The target is a DUF4252 domain-containing protein from Bacteroidota, its family named for a domain of unknown function; the sequence may be one domain of it. The binder is a nanobody, a single antibody domain that meets its target mainly through three loops, CDR1, CDR2 and CDR3. In this document, structures and binding outcomes alike are computational predictions, not experimental measurements. Residues are numbered sequentially along each chain shown.

Target: MAIRKSKEKKLQVQDTLENVREKSMSALNQGGFKKIENNDNLNQIRAKFNNFFVVGNIEIIFAKNDDGVDINLKSTANADNIFALFSSPNDKIMKSFTDNY

Starting binder: QVQLQESGGGLVQPGGSLRLSCAASGDTSGIIADGWYRQSPGKQRELVATILLGGTTYHVYSVKGRFTISRENAKNAWYLQMNSLKPEDTGVYYCHAAFRDYRESWGQGTQVTVSS

Folding the sequences together gives this model.
């Protein structure tokens, strides 16, 4: 049984919900995420991020506010001892999204 | 920036052997995993073998016992000795380096063809 750890991050952008959702989908595709699942009713996108070194997923939840949209990111990844020399796999998942947004 | 260059690919009969070499140049500090991937036509690129900074190696099951990854630190080079080659080993082989922050560098690829 693999040990799973999560990290959360909140982004705040001055943009419409429609545009934020579109940019988020684009960022996931460019970041190499797979099985992207969009649930408009929950303002939620989920996607998987899997390779030899990192096995995990990201959940994105959008919330409108007075100045735009909050983007709430939650990554979850397997922690595995054989990769102890690498940095946090959750940091990789987060960066793969945020670098492409 | 790190540049990776493969060599040693070619055409070989089933049961034969090849040795692939990867030479790394540029800033190789920070590499903690060296490896080989391969891609057959119509399929996704897959891991073949990797060697970690401490010397631990991993080989995918389909090549275990037939392929051996090794590293020559003084030359910034790593190798894939491929023995008992089978037609299903045919593909483009890429050398690969991974950094602590999961950045990756790839070679351009070398063709390996196993056919009678």
């Amino acid at each position: 049984m693999a040990i799973r750890k999560s990290k959360e991050k909140k982004l705040q952008v001055q943009d419409t919900l429609e545009n934020v959702r579109e940019k988020s989908m684009s960022a996931l595709n460019q970041g190499g995420f797979k099985k992207i699942e969009n649930n408009d009713n929950l303002n939620q996108i989920r996607a998987k991020f899997n390779n030899f070194f990192v096995v995990g997923n990201i959940e994105i939840i959008f919330a409108k506010n007075d100045d735009g949209v909050d983007i709430n990111l939650k990554s979850t990844a397997n922690a595995d001892n054989i990769f102890a020399l690498f940095s946090s796999p959750n940091d990789k998942i987060m960066k793969s999204f945020t670098d492409n947004y | 920036q790190v540049q990776l260059q493969e060599s040693g690919g070619g055409l070989v009969q089933p049961g034969g052997s090849l040795r692939l070499s990867c030479a790394a140049s540029g800033d190789t500090s920070g590499i903690i995993a060296d490896g080989w991937y391969r891609q057959s036509p119509g399929k996704q690129r897959e891991l073949v073998a990797t060697i970690l900074l401490g010397g631990t190696t991993y080989h995918v099951y389909s090549v275990k016992g037939r392929f051996t990854i090794s590293r020559e630190n003084a030359k910034n080079a790593w190798y894939l000795q491929m023995n008992s080659l089978k037609p299903e080993d045919t593909g483009v082989y890429y050398c690969h380096a991974a950094f602590r922050d999961y950045r990756e560098s790839w070679g351009q690829g070398t063709q390996v063809t196993v056919s009678s």

The site on the target is largely greasy. Phe52, Phe53 and Val54 lie together, near Ile82, Phe83, Leu85 and Phe86. Ser87 and Ser88 add polar groups, and Pro89, Asp91, Lys92 and Lys95 form a more charged edge.

In the starting binder, Ile32 and Ala33 of CDR1 reach Leu85, Phe86 and Phe53. Thr50 and Tyr58 of CDR2, with Leu47 of the framework, cover Phe52, while Leu53 meets Leu85. In CDR3, His96 and Ala98 touch Phe53, and Ala98 also meets Phe86. Arg100 and Tyr102 combine packing with hydrogen bonds around Leu85 and Ser87.

The first trial makes two swaps in CDR3: alanine 98 to methionine and tyrosine 102 to tryptophan. Ala98 rests against Phe53 and Phe86; Tyr102 spans Phe53 to Lys92 and hydrogen-bonds to the backbone of Ser87. Together the swaps are expected to help, and they become the working design. Met98 keeps both phenylalanines, while Trp102 adds contact with Asp91 and hydrogen bonds to Ser88's backbone and Ser87's side chain. Larger side chains probably suit this greasy surface, though the pair cannot be separated.

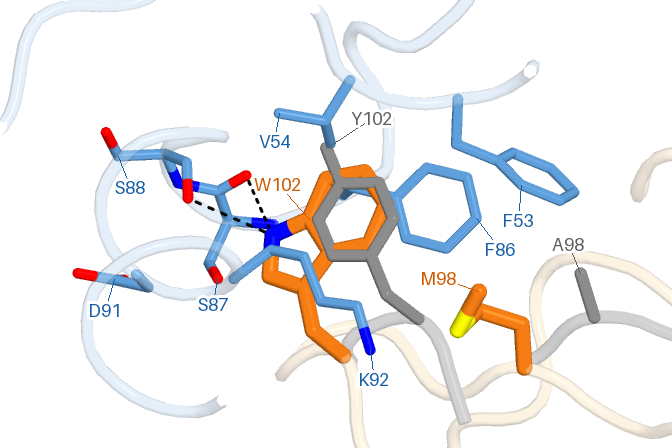
Tyrosine 102 to tryptophan and alanine 98 to methionine, old side chains gray and new ones orange, near Phe53, Phe86, Ser87 and Lys92 of the target in blue. Dashes in these pictures mark polar contacts in a single prediction; the text goes by what most predictions agree on, which may be fewer bonds.

Next come threonine 50 to serine in CDR2 and phenylalanine 99 to histidine in CDR3. Thr50 rests on the target's Phe52, whereas Phe99 only grazes Phe86. Predicted binding is weaker, so the working design stays. Ser50 now makes only slight contact with Phe52 and Phe53, and His99 touches Phe86 no more than before. Serine lacks threonine's methyl group, which may cost some greasy contact.

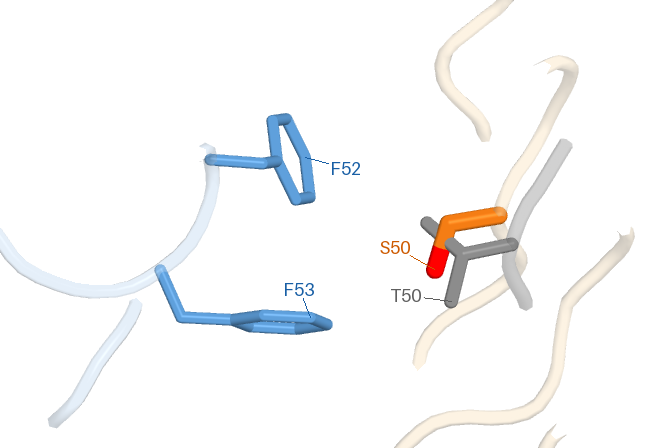
Threonine 50 to serine, beside target residues Phe52 and Phe53.

Another trial takes alanine 33 to glycine in CDR1 and tryptophan 102 to alanine in CDR3. Ala33 sits against Phe53; Trp102 is the broad anchor running from Phe53 to Lys92, with its hydrogen bonds at Ser87 and Ser88. The pair is expected to hurt badly, and is not kept. The model finds no dependable placement for this variant, so there are no new contacts to read. Alanine is far too small to replace tryptophan's surface, a likely part of the loss.

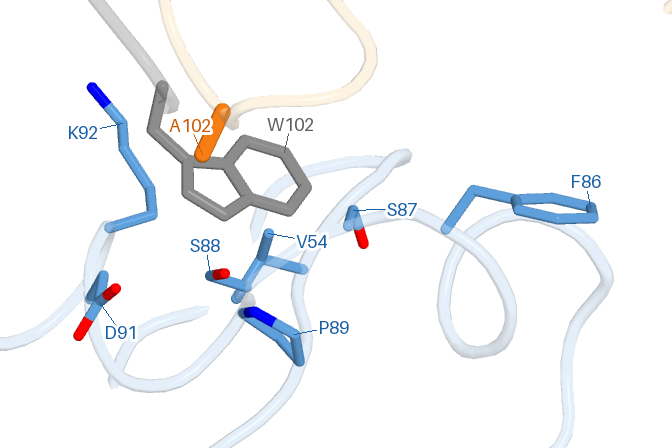
Tryptophan 102 to alanine, near target residues Phe86, Ser87, Ser88 and Lys92.

In the following trial, methionine 98 becomes alanine and tryptophan 102 becomes phenylalanine. Met98 covers Phe53 and Phe86, and Trp102 holds the same wide patch as before. Predicted binding is much weaker, and the working design is unchanged. Again the placement is unreliable. Phenylalanine stays aromatic but cannot hydrogen-bond through its side chain, which may matter beside the serines; the loss of Met98's bulk could contribute too.

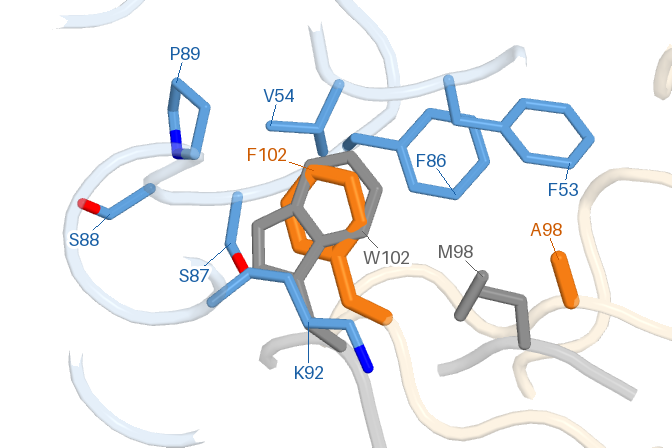
Tryptophan 102 to phenylalanine and methionine 98 to alanine, near target residues Phe53, Phe86, Ser87 and Lys92.

Now the swaps are isoleucine 32 to methionine in CDR1 and tyrosine 58 to tryptophan in CDR2. Ile32 lies on Leu85 and Phe86; Tyr58 lies on Phe52. This pair is expected to help, and it is carried forward. Met32 and Trp58 keep the same partners, and the binder's Leu52 gains contact with Ile82, while Arg103 gives up its packing on Lys95. Tryptophan's larger aromatic face may cover Phe52 better, but the swaps are not tested apart.

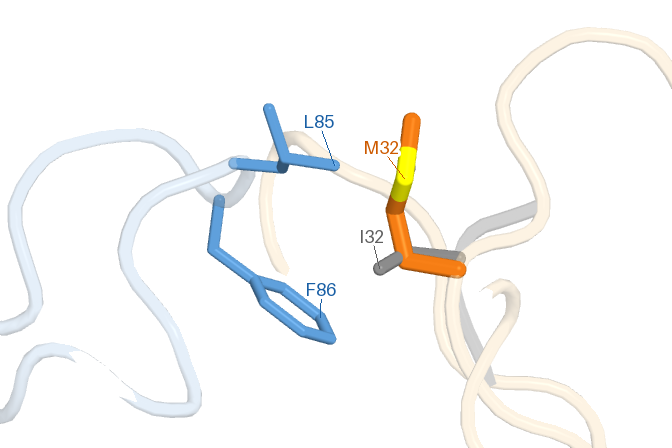
Isoleucine 32 to methionine, facing target residues Leu85 and Phe86.

Two polar positions change next: threonine 56 to aspartate in CDR2 and aspartate 101 to serine in CDR3. Thr56 brushes Ile82, and Asp101 lies close to Ser87 and Lys95. The computed effect is a large loss of binding, so both are dropped. Neither new residue holds a steady contact. Elsewhere, Met98 and Trp102 lose Phe86, and Arg100 loses a backbone hydrogen bond with Ser87. Removing a negative charge near Lys95 may play a part.

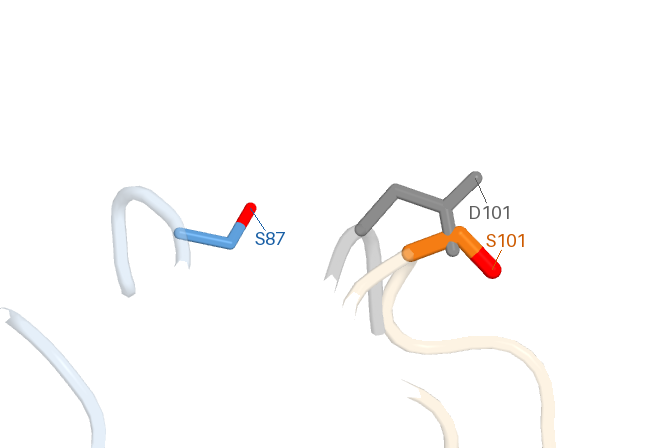
Aspartate 101 to serine, near target residue Ser87.

The next trial swaps arginine 100 to serine and glutamate 104 to alanine, both in CDR3. Arg100 packs on Phe86 and bonds to Ser87 through its backbone; Glu104 forms a salt bridge with Lys92. Predicted binding falls sharply, and the working design remains. No trustworthy placement emerges. Alanine cannot pair with a lysine's charge, and serine is much shorter than arginine, so either swap could be to blame.

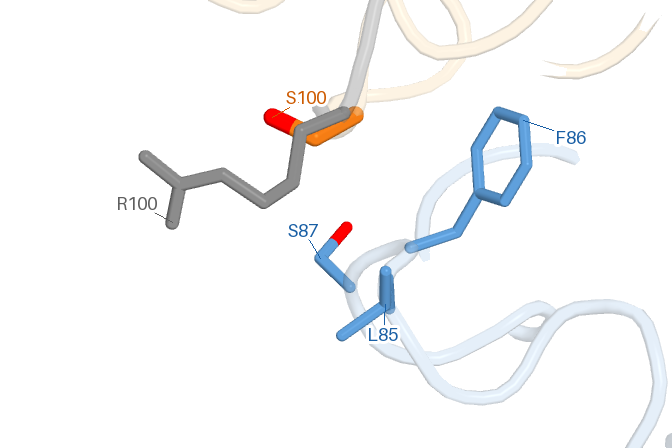
Arginine 100 to serine, laid onto the earlier design's pose, near target residues Leu85, Phe86 and Ser87.

Histidine 96 to asparagine and phenylalanine 99 to valine are paired next. Both old residues are marginal: His96 just reaches Phe53, and Phe99 just reaches Phe86. Even so, the pair is expected to hurt severely and is set aside. The variant has no reliable placement, and such faint contacts do not explain so large a drop.

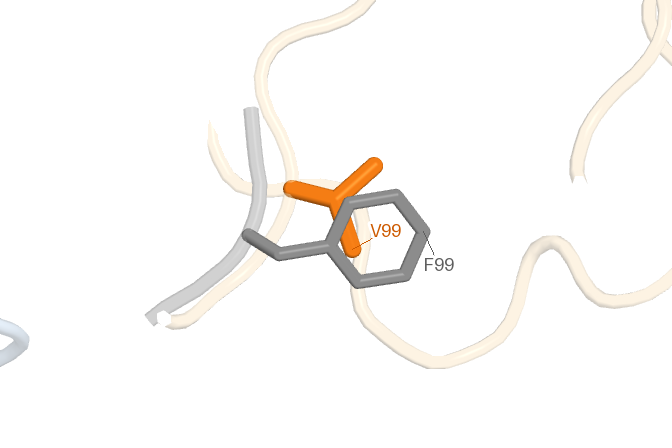
Phenylalanine 99 to valine, with no target residue close enough to be drawn.

Valine 99 returns in the next trial, this time with leucine 52 to isoleucine in CDR2. Leu52 packs on Ile82, while Phe99 still only skims Phe86. Predicted binding is weaker, though less drastically than in the previous trial, and the working design stands. Ile52 actually gains Phe52 and Phe83, but Val99 touches nothing steadily, and both Met32 and Met98 lose Phe86. More contacts at one position evidently need not mean a better predicted interface.

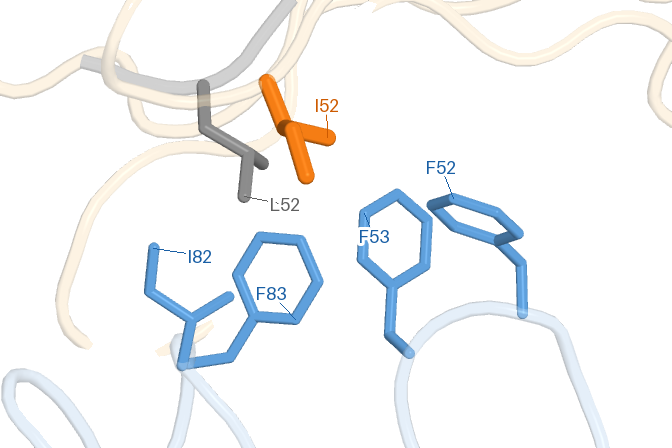
Leucine 52 to isoleucine, near target residues Phe52, Phe53, Ile82 and Phe83.

Here tryptophan 58 becomes tyrosine and tryptophan 102 becomes phenylalanine. Trp58 covers Phe52; Trp102 packs from Phe53 to Lys92 and hydrogen-bonds at Ser87 and Ser88. The result is a large predicted loss, and neither swap is kept. The model cannot settle the binder on the site. Phenylalanine's missing hydrogen-bonding group is again a plausible factor, with the smaller ring at 58 another.

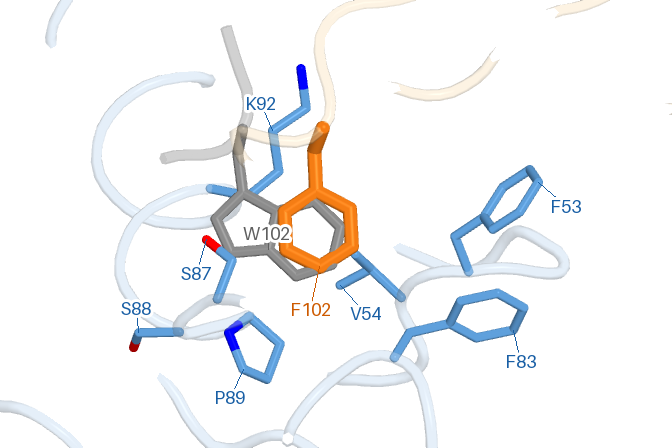
Tryptophan 102 to phenylalanine, near target residues Phe53, Val54, Ser87 and Lys92.

Phenylalanine 99 to tryptophan and arginine 103 to lysine follow, both in CDR3. Phe99 lightly touches Phe86, and Arg103 lightly touches Lys95. Predicted binding is weaker, and the working design holds. The new residues make the same faint contacts as the old, while Leu52 loses Ile82. These contacts give no clear reason for the decline.

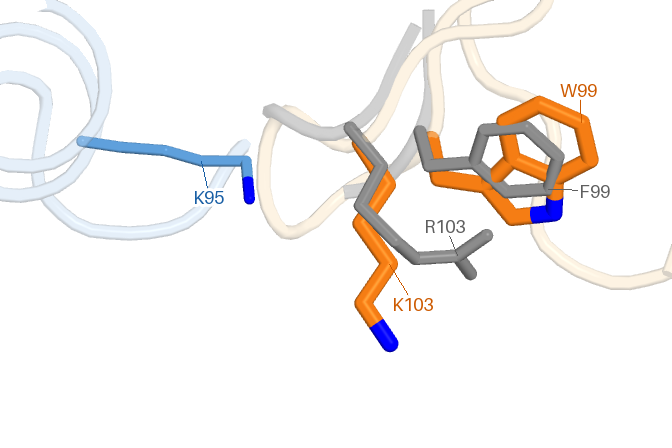
Phenylalanine 99 to tryptophan and arginine 103 to lysine, near target residue Lys95.

Another pair joins methionine 32 to proline with leucine 52 to glutamate. Met32 packs on Leu85 and Phe86, and Leu52 on Ile82. The swaps are expected to hurt greatly, so the working design is kept. No dependable placement is found. Putting a charged glutamate where leucine meets a greasy isoleucine is probably unfavorable, though the proline may be as harmful.

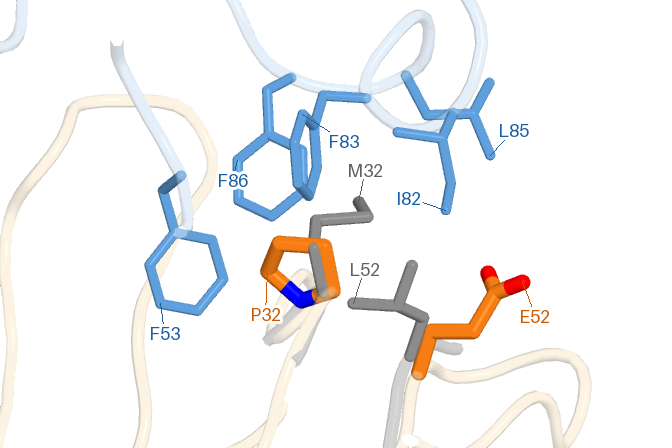
Leucine 52 to glutamate and methionine 32 to proline, laid onto the earlier design's pose, near target residues Ile82, Phe83, Leu85 and Phe86.

Methionine 32 to isoleucine now comes with tryptophan 102 to tyrosine. Met32 lies on Leu85 and Phe86, and Trp102 has its usual broad contacts and hydrogen bonds. Predicted binding is far weaker; the working design does not change. Ile32 keeps both partners. Tyr102 still bonds to Ser87's backbone, but loses Phe53, Asp91 and the other hydrogen bonds. Tyrosine's smaller aromatic surface is a likely contributor.

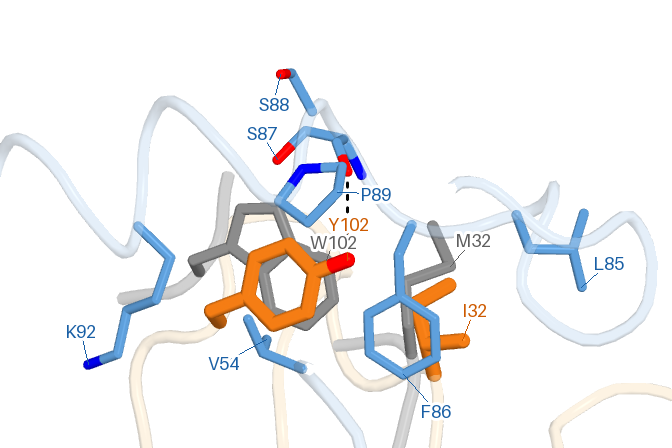
Tryptophan 102 to tyrosine and methionine 32 to isoleucine, near target residues Leu85, Phe86, Ser87 and Lys92.

The same isoleucine at 32 is then combined with tryptophan 102 to phenylalanine. The old residues' contacts are as just described: Leu85 and Phe86 for Met32, the wide patch around the serines for Trp102. Once more the computed loss is large, and the pair is rejected. This variant has no reliable placement. The lost hydrogen-bonding ability at 102 fits the result, but the change at 32 is not ruled out.

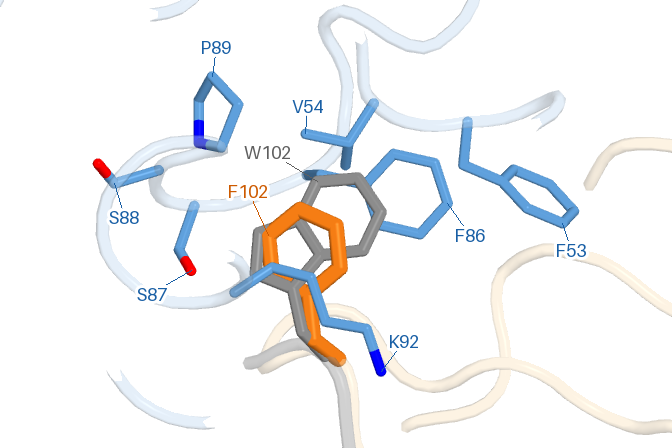
Tryptophan 102 to phenylalanine, near target residues Phe53, Phe86, Ser87 and Lys92.

Attention moves to aspartate 34 to threonine in CDR1 and glycine 54 to isoleucine in CDR2. Neither old residue has a steady contact with the target. Predicted binding is stronger, and both swaps enter the working design. Thr34 still makes no steady contact, but Ile54 now packs on Ile82 and Leu85. A greasy side chain meeting greasy neighbors likely helps, although Thr34's share is unknown.

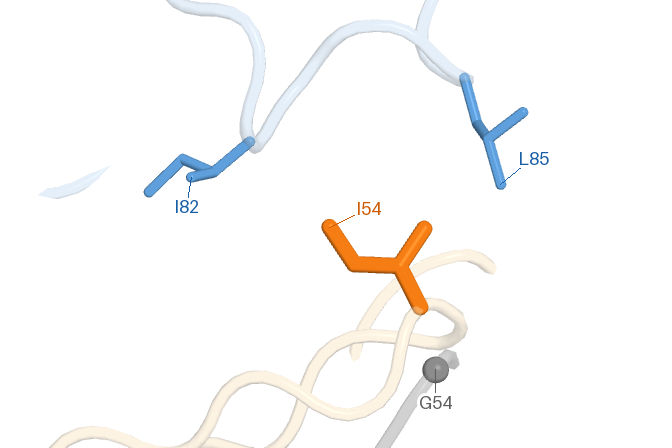
Glycine 54 to isoleucine, near target residues Ile82 and Leu85.

Alanine 33 to glutamate is tried with isoleucine 54 to valine. Ala33 packs on Phe53, and Ile54 on Ile82 and Leu85. Together they are expected to hurt badly, leaving the working design as it is. The model offers no firm placement. A charged glutamate is a poor match for Phe53, which may account for much of the loss; valine is only slightly smaller than isoleucine.

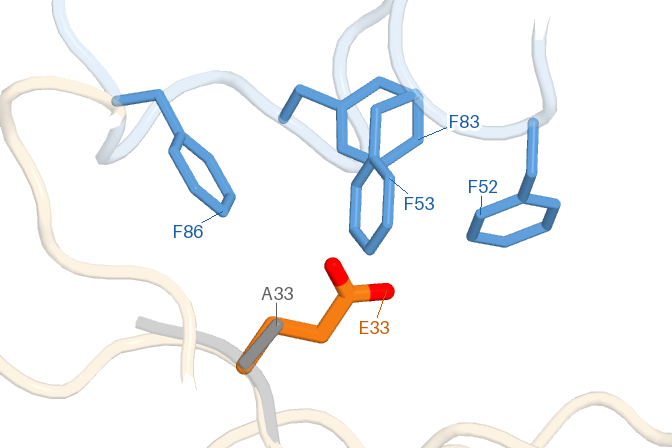
Alanine 33 to glutamate, laid onto the earlier design's pose, near target residues Phe52, Phe53, Phe83 and Phe86.

Next, tryptophan 58 becomes valine and aspartate 101 becomes asparagine. Trp58 covers Phe52, and Asp101 sits near Ser87 and Lys95. Predicted binding drops steeply, so neither is adopted. With no reliable placement, the causes stay uncertain: valine lacks an aromatic ring, and asparagine lacks aspartate's charge.

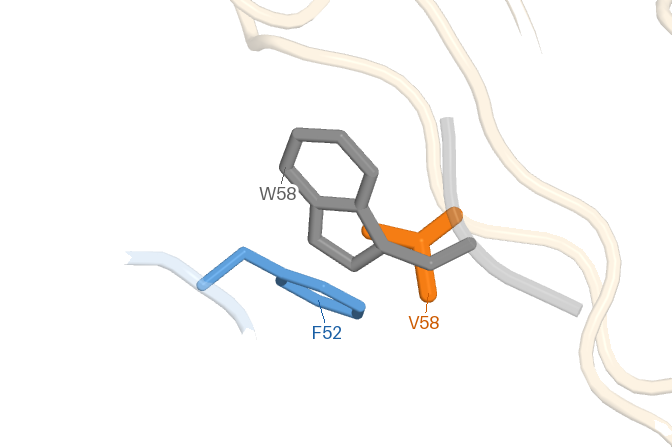
Tryptophan 58 to valine, near target residue Phe52.

A further trial pairs tryptophan 58 to tyrosine with methionine 98 to alanine. Trp58 packs on Phe52, and Met98 on Phe53 and Phe86. The pair is expected to hurt strongly, and the working design is retained. No dependable placement results. Both swaps shrink a side chain on a greasy surface, which is a reasonable explanation for the loss.

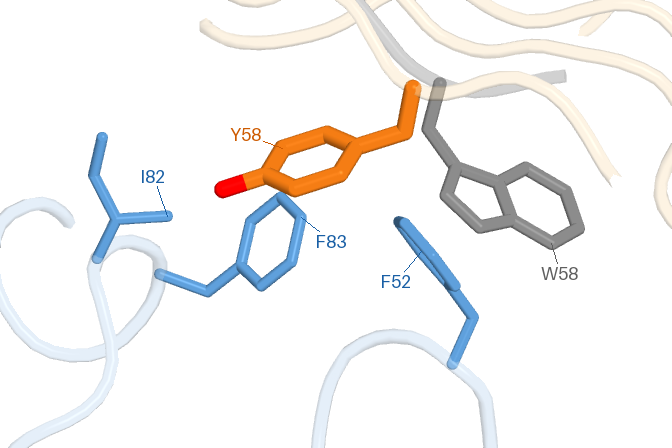
Tryptophan 58 to tyrosine, near target residues Phe52, Ile82 and Phe83.

The overall best is therefore the working design with Met32, Thr34, Ile54, Trp58, Met98 and Trp102. Its predicted binding is far stronger than the starting binder's.

Best design: QVQLQESGGGLVQPGGSLRLSCAASGDTSGIMATGWYRQSPGKQRELVATILLIGTTWHVYSVKGRFTISRENAKNAWYLQMNSLKPEDTGVYYCHAMFRDWRESWGQGTQVTVSS

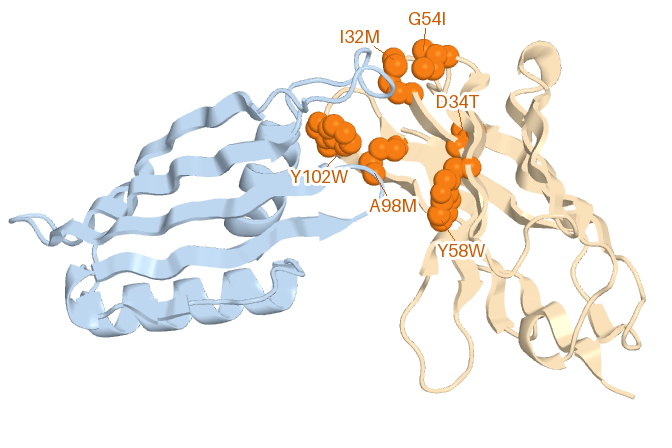
The whole final complex, target pale blue and binder pale orange, with side chains that differ from the start as orange spheres.

What this target wants, as far as the predictions show, is a greasy binder surface with a few well-placed polar groups. Position 102 has the most consistent evidence: the predictions favor tryptophan, which joins broad aromatic packing to hydrogen bonds at Ser87 and Ser88. Alanine, phenylalanine and tyrosine all fare much worse there, though always alongside another swap.

Around it, the favored side chains are methionine at 98 for Phe53 and Phe86, methionine at 32 for Leu85 and Phe86, tryptophan at 58 for Phe52, and isoleucine at 54 for Ile82 and Leu85. Leucine at 52 and threonine at 50 are best left alone, as is small, uncharged alanine at 33. At the polar edge, the predictions favor keeping Arg100, Asp101 and Glu104, the last for its salt bridge with Lys92. Phe99 also looks worth keeping, although its faint contact does not show why.

What to avoid is shrinking the large side chains that cover the phenylalanines, placing charge against the greasy patch, or removing the negative charges near the lysines. Because every trial changes two residues at once, these remain leanings for each position, not proven single effects.